Engineer: The binder covers a patch of loops and helices on methylated-DNA--[protein]-cysteine S-methyltransferase from Listeria, where hydrophobic side chains lie among charged ones.

The target sequence is MTRSIFTSPIGPIYLNIENGRLTGLSYESFMHSSNSETETDFLTKQLTFTQLEEYFQGTRLEFDLPWQLSEGTDFQKRVWRMLDKIPYGEVWSYQDVAQKLGDVHAVRAVGQANRKNPLPIILPCHRVIGKNGRLVGYNGHEIDKKEWLLNHELQHFHF

The starting 65-residue minibinder is MLSKEEIEYYKKEIREFMEKNPDIEQSKFRIVLDMLETGEGIGSLLFSNLLKFVMAEIEKKKAAQ

In silico complex, binder last:
Amino acid sequence: MTRSIFTSPIGPIYLNIENGRLTGLSYESFMHSSNSETETDFLTKQLTFTQLEEYFQGTRLEFDLPWQLSEGTDFQKRVWRMLDKIPYGEVWSYQDVAQKLGDVHAVRAVGQANRKNPLPIILPCHRVIGKNGRLVGYNGHEIDKKEWLLNHELQHFHF
Amino acid sequence: MLSKEEIEYYKKEIREFMEKNPDIEQSKFRIVLDMLETGEGIGSLLFSNLLKFVMAEIEKKKAAQ
Repeated sequence: MTRSIFTSPIGPIYLNIENGRLTGLSYESFMHSSNSETETDFLTKQLTFTQLEEYFQGTRLEFDLPWQLSEGTDFQKRVWRMLDKIPYGEVWSYQDVAQKLGDVHAVRAVGQANRKNPLPIILPCHRVIGKNGRLVGYNGHEIDKKEWLLNHELQHFHF
Repeated sequence: MLSKEEIEYYKKEIREFMEKNPDIEQSKFRIVLDMLETGEGIGSLLFSNLLKFVMAEIEKKKAAQ
């Protein structure tokens, strides 16, 4: 397991890489130390740094990274995979996500899963908002980051 | 701050666009329309950017028609 830190406009971003795949992206520090870094972990780390830099510069609209969902319920993973389908420059409601998953009654559960996204930015949970413009997060700092990311994308998207 | 006249203008434009274009992704237009109808969040930077973004797409689509 390789752990790395990317410096960003929204603060430090903590990356977790396992067997050459990005498995975690967090705004909070990891408590465990890294094992020795393999060549494939190093390559994924460098690719992730490059693409995050381009994203924050406003020049990258899509990520092309070897990510993997290692934890979560089957329902959570269905939500997180649905997030991957939301293009740069689109905004969906939680109701839209529930509807696309085939369960219009799951809106609250979608919001809970969206909040627990293990790969924010890469899987764009910030592109899902409430019908009234509200964002969902663990705390105010997480909500501020989602709002920043969405505003960043809306300001840099060219038609 | 949007005037009452401006709010009604944007609501009309967005509703008409959604009616004329039922096959496009409706979500962002519906979100902005709902915010205009309720007044919730319309003072925020996010709303200002969402509205600007939605209206730019409407104008581009009209020019292509």

How do they meet?

Analyst: Binder helix 2 lies across the target's loops around V91 and I129, while helix 3 runs along target L150 and L154 toward F159. All structures and binding outcomes here come from computation, not measurement.

Engineer: What happens with E25D/E40Q?

Analyst: Predicted binding is weaker. Both substitutions sit in binder loops. The shorter D25 trades a salt bridge with target K100 for a hydrogen bond to W92, and Q40 hydrogen-bonds to target N132, where E40 packed. Binder K28 also loses its backbone hydrogen bond to target V91. The new bonds may not repay those losses.

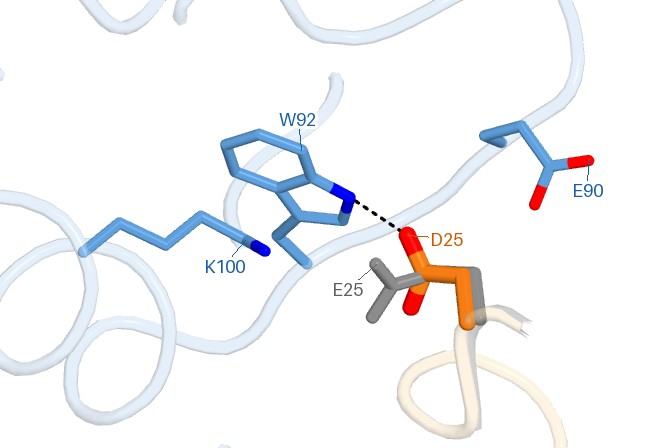
E25D is shown near target E90, W92 and K100, with the old side chain gray, the new one orange and target residues blue. Dashes in these pictures mark polar contacts in a single prediction; the description keeps to bonds found in a majority of the models.

Engineer: And K28R/I31A/N49H?

Analyst: The calculation strongly disfavors it and cannot place the binder reliably. Originally, K28 pairs with target E90, I31 rests against target V91, S93 and I129, and N49 hydrogen-bonds to target N151. Alanine plausibly leaves a hollow, but the effects can't be separated.

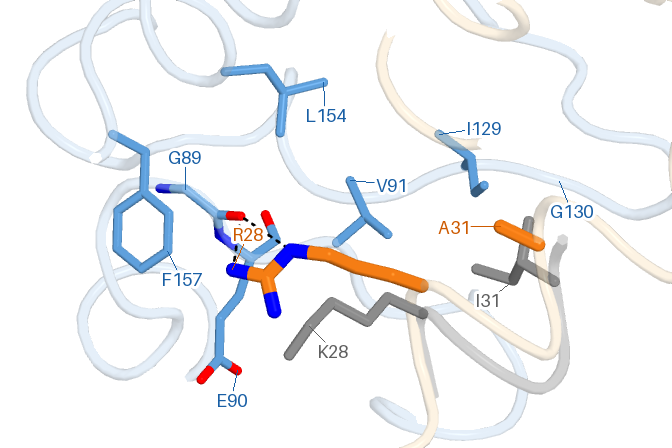
K28R and I31A are shown with target E90, V91 and I129.

Engineer: How does R30Y/E40R fare?

Analyst: It is predicted to bind much more weakly. On helix 2, R30's salt bridge with target D96 gives way to a tyrosine that only grazes K131, while R40 brings positive charge near target R134. Both changes appear to spoil the charge match.

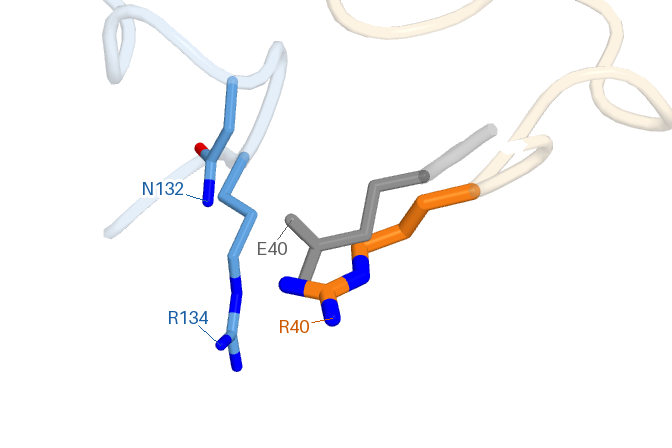
E40R is shown beside target N132 and R134.

Engineer: What about E25W/E40Q/L45A?

Analyst: This step is disfavored. W25 lies against target W92, D96 and K100 but cannot form the salt bridge, so bulk may be a poor replacement for charge. Q40 again hydrogen-bonds to target N132, and position 45 on helix 3 hardly reaches the target either way.

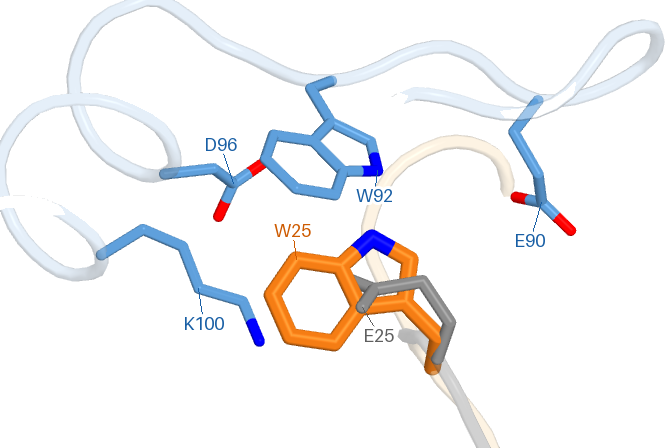
E25W is shown with target W92, D96 and K100.

Engineer: What does E40D/N49H do?

Analyst: It weakens predicted binding. Yet D40 gains a salt bridge with target R134, and H49 on helix 3 keeps the hydrogen bond to target N151 while adding one to Q155. The contacts don't explain this result.

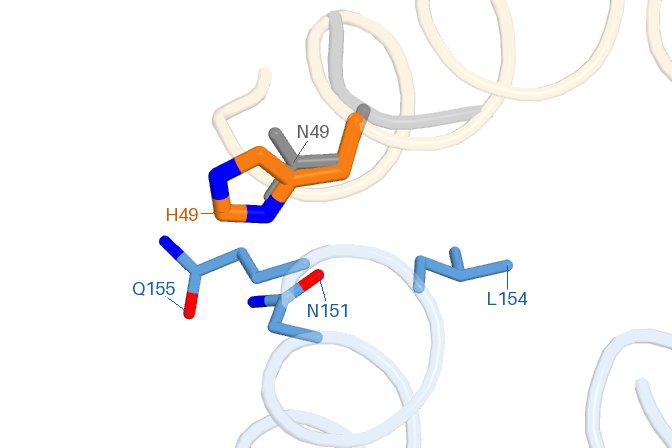
N49H is shown with target N151, L154 and Q155.

Engineer: And I31M/F53P?

Analyst: Predicted binding is far weaker. M31 keeps isoleucine's partners and extends to target K131 and G133. However, F53 nestles among target G89, L154, F157 and F159, whereas proline only brushes F159. Lost packing and proline's tendency to disrupt helices are likely causes.

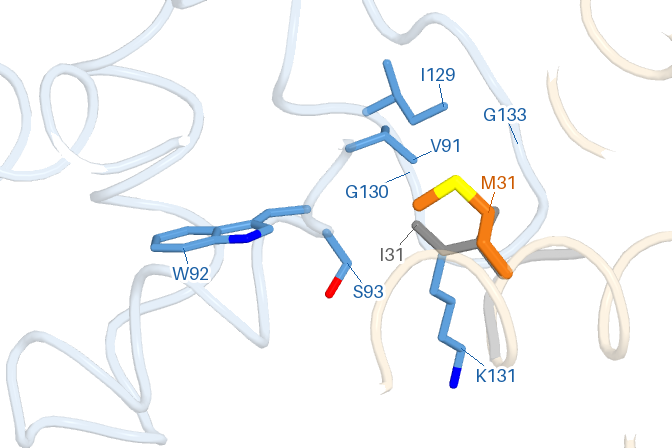
I31M is shown with target V91, S93, I129, K131 and G133.

Engineer: How about D34A/L50H/E57Q?

Analyst: It is heavily disfavored, and no dependable arrangement emerges. Beforehand, D34 skims target K131, while L50 and E57 on helix 3 lean on target L154 and F159, respectively. A polar histidine may fit badly in L50's hydrophobic surroundings.

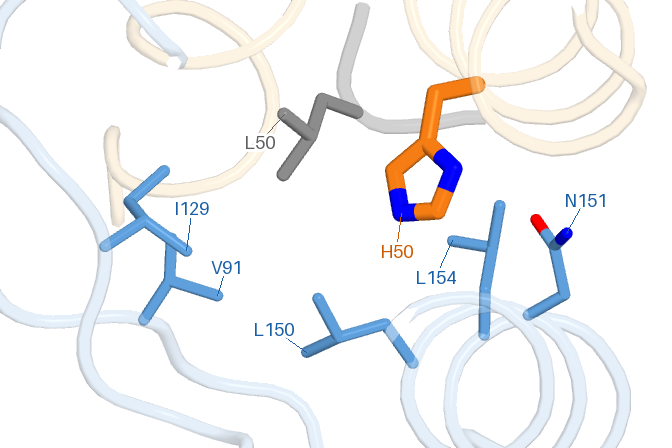
L50H is shown with target V91, I129 and L154.

Engineer: What comes of F53L/K60R?

Analyst: It is predicted to bind more tightly and becomes the working design. On helix 3, L53 keeps target F157 and F159 but releases G89 and L154. R60 stays against target F159 without lysine's hydrogen bond to its backbone. Elsewhere, L50 now reaches target V91, and I31 reaches target K131. The helices may settle more comfortably, though neither substitution can be credited alone.

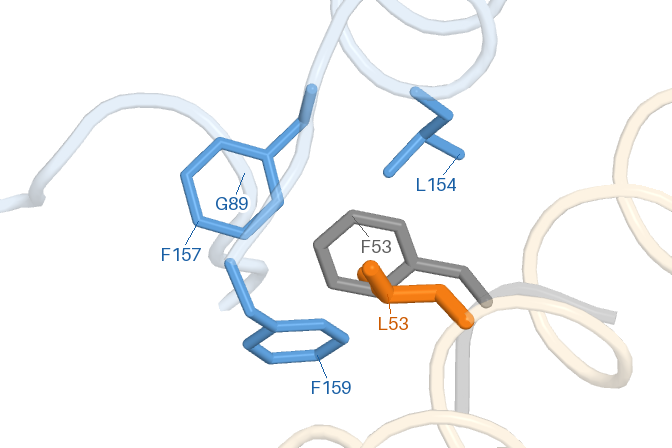
F53L is shown with target G89, L154, F157 and F159.

Engineer: From there, what does E25D/N49I/L53F give?

Analyst: Much weaker predicted binding. D25 loses target K100 and approaches the negatively charged E90, while I49 cannot hydrogen-bond to target N151. F53 regains target G89 and L154, so the polar losses may matter more than the recovered packing.

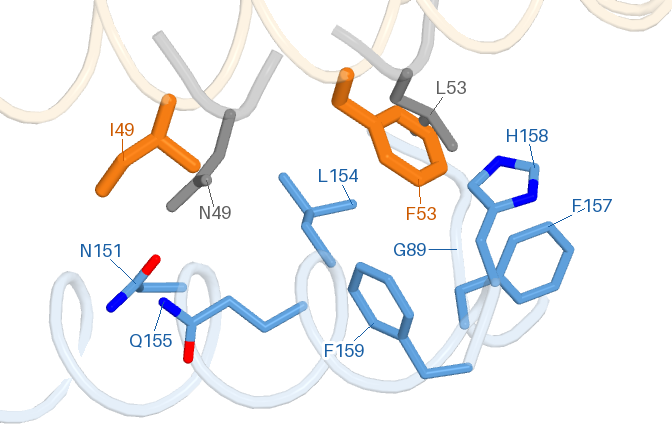
L53F and N49I are shown with target G89, N151, L154 and F157.

Engineer: And R30A/L50I?

Analyst: The calculation disfavors it. A30 gives up the salt bridge with target D96, and I50, branched closer to the backbone, keeps target V91 but loses L154. Either loss could be responsible.

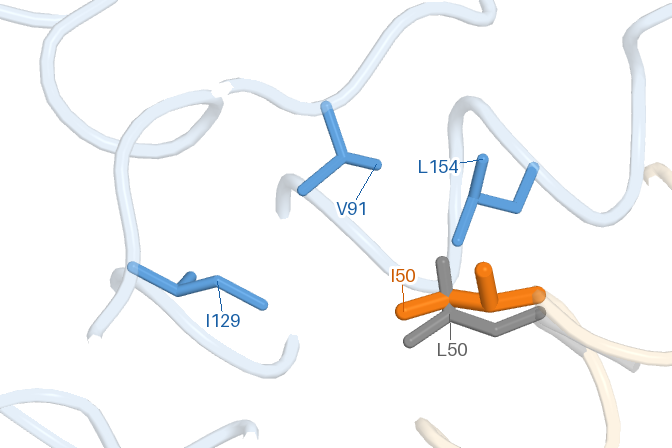
L50I is shown with target V91, I129 and L154.

Engineer: What about N49F/E57V?

Analyst: It is predicted to bind far more weakly. F49 covers the same target residues as asparagine but lacks the hydrogen bond to N151, and the short V57 scarcely reaches target F159. Position 49 may need a polar group.

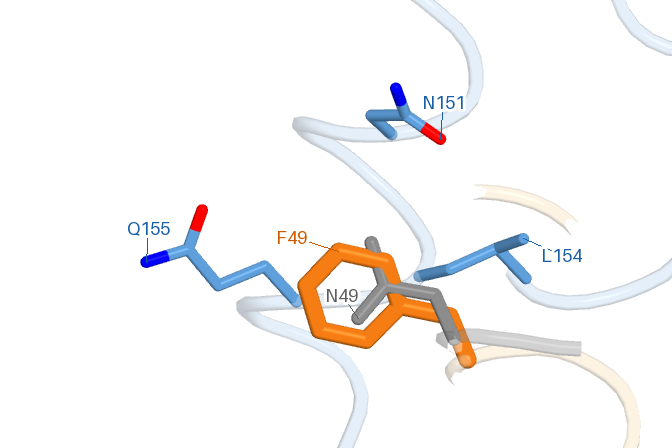
N49F is shown beside target N151, L154 and Q155.

Engineer: How does K28V/N49L/E57V turn out?

Analyst: It is strongly disfavored. V28 loses the salt bridge with target E90 and meets V91 and F159 instead, L49 loses the hydrogen bond to target N151, and V57 still contacts target F159. The binder shifts, parting E25 from target K100 and S27 from target W92 and D96. The lost polar links may help hold it in register.

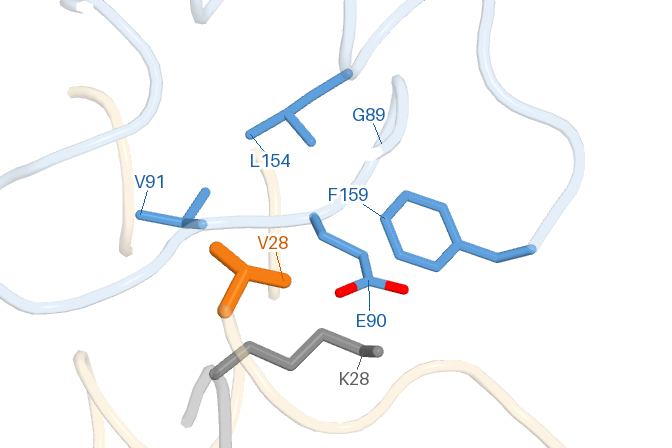
K28V is shown with target E90, V91 and F159.

Engineer: And S27Q/L46W/E57M?

Analyst: Predicted binding is much weaker. On helix 3, L46 sits against target L135 and L150, and tryptophan spreads further to I129, G133 and E147. Q27 loses serine's hydrogen bond to target D96, and M57 stays on target F159. Crowding is conceivable, but the contacts offer no clear explanation.

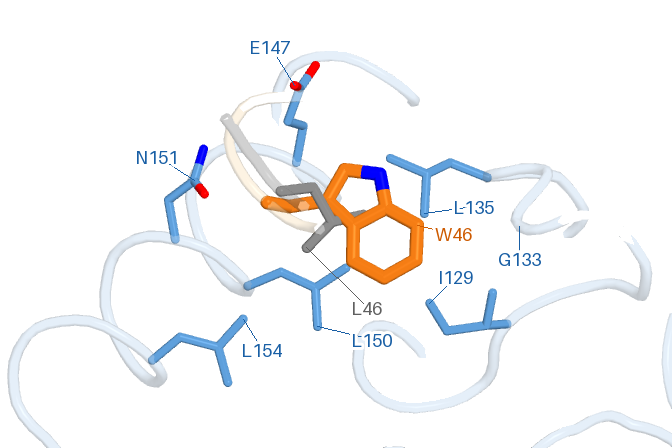
L46W is shown with target I129, G133, L135, E147 and L150.

Engineer: What happens with E25N/D34E/L46A?

Analyst: The calculation disfavors it by a wide margin. A46 no longer reaches target L135 or L150, and neutral N25 loses the pairing with target K100. E34 remains as peripheral as aspartate, making the other substitutions likelier causes.

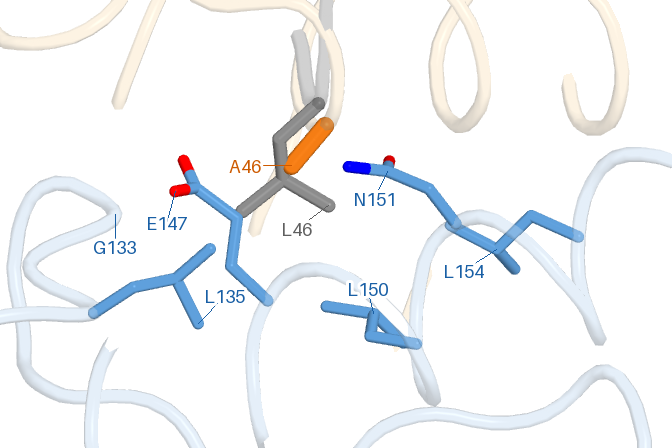
L46A is shown with target L135, L150 and N151.

Engineer: How about S27N/R30K?

Analyst: It is predicted to bind much more weakly. Both helix 2 residues still engage target D96, N27 by a hydrogen bond and K30 by a salt bridge, so their contacts explain little. Position 27 may have scant room beside target W92, which would also fit the glutamine variant.

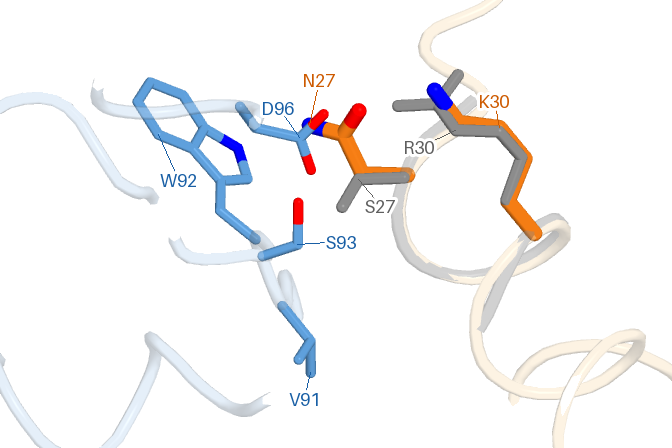
S27N and R30K are shown with target W92 and D96.

Engineer: And S27A/D34N/K52R?

Analyst: Predicted binding is stronger, and all three substitutions enter the working design. A27 stays against target W92 without the hydrogen bond to D96. N34, formerly marginal on helix 2, hydrogen-bonds to the backbone of target K131 and touches N132. On helix 3, R52 bonds to the backbone of target L154, where lysine had no stable contact. These backbone bonds plausibly help, though neither is tested alone.

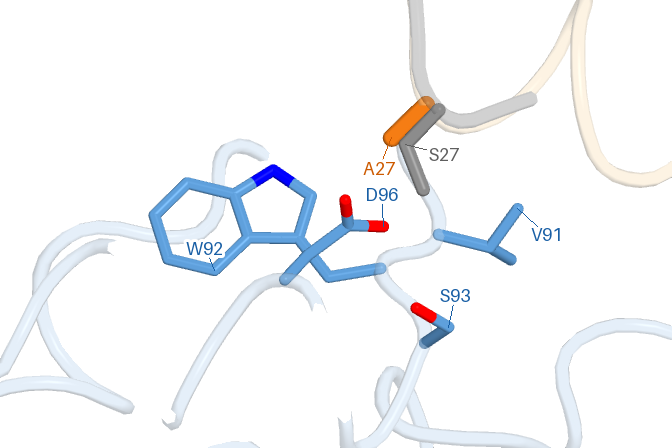
S27A is shown with target W92, S93 and D96.

Engineer: What does M18L/I42T do?

Analyst: Predicted binding is essentially unchanged, so the working design stays. Position 18 in helix 1 and position 42 in a loop have no lasting target contact before or after, which probably explains the indifference.

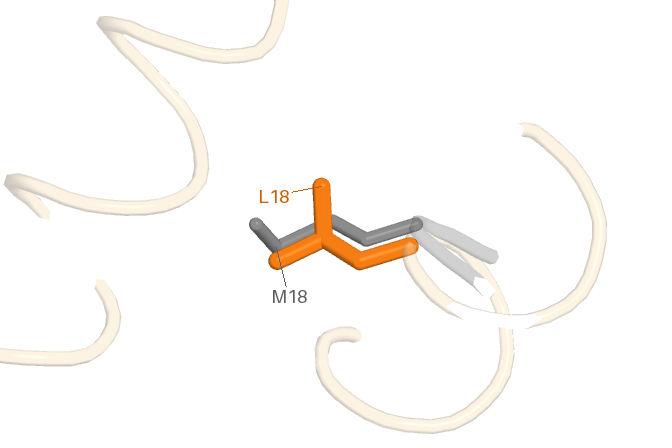
M18L is shown with no target residue near enough to draw.

Engineer: And M35N/L50D/E57M?

Analyst: It is sharply disfavored, with no trustworthy placement. In the working design, M35 on helix 2 lies on target N132 and G133, L50 meets target V91 and L154, and E57 meets target F159. Burying aspartate's charge at position 50 is a likely penalty.

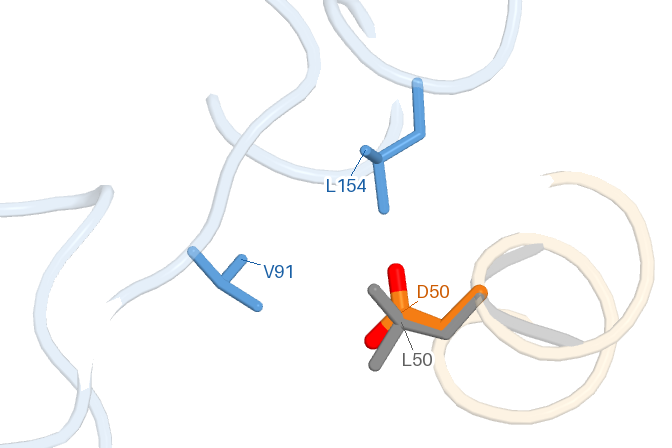
L50D is shown with target V91 and L154, with the variant overlaid on the working design's pose.

Engineer: Which design comes out best overall?

Analyst: The one carrying S27A/D34N/K52R/F53L/K60R, which has a confidently modelled interface and is predicted to bind more tightly than the start.

Its sequence is MLSKEEIEYYKKEIREFMEKNPDIEQAKFRIVLNMLETGEGIGSLLFSNLLRLVMAEIERKKAAQ

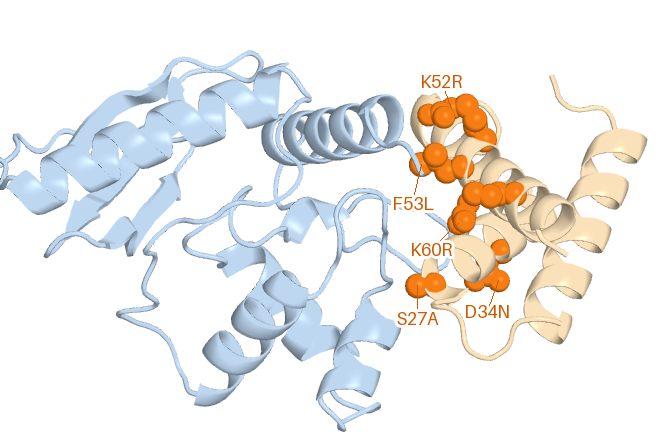
The whole final complex is shown with the target pale blue, the binder pale orange and side chains that differ from the start as orange spheres.

Engineer: So what does this target want from a binder?

Analyst: Since substitutions come in groups, preferences at single positions are inferences. The predictions favor a core of medium-sized hydrophobic side chains: I31 against target V91 and I129, L46 against target L135 and L150, L50 against target V91 and L154, and L53 against target L154 and F157.

Around that core they favor complementary charges, with binder E25, K28, R30 and E40 facing target K100, E90, D96 and R134, respectively. They also favor a small residue at 27, asparagine at 49 for target N151, and donors at 34 and 52 that reach the target's backbone. Long side chains at 57 and 60 cover target F159.

They disfavor polar residues at 50, alanine at 31 or 46, proline in helix 3, positive charge at 40 and broken salt bridges. Extra bulk also deserves caution, since variants with tryptophan at 25 or 46 touch more of the target yet are predicted to bind more weakly.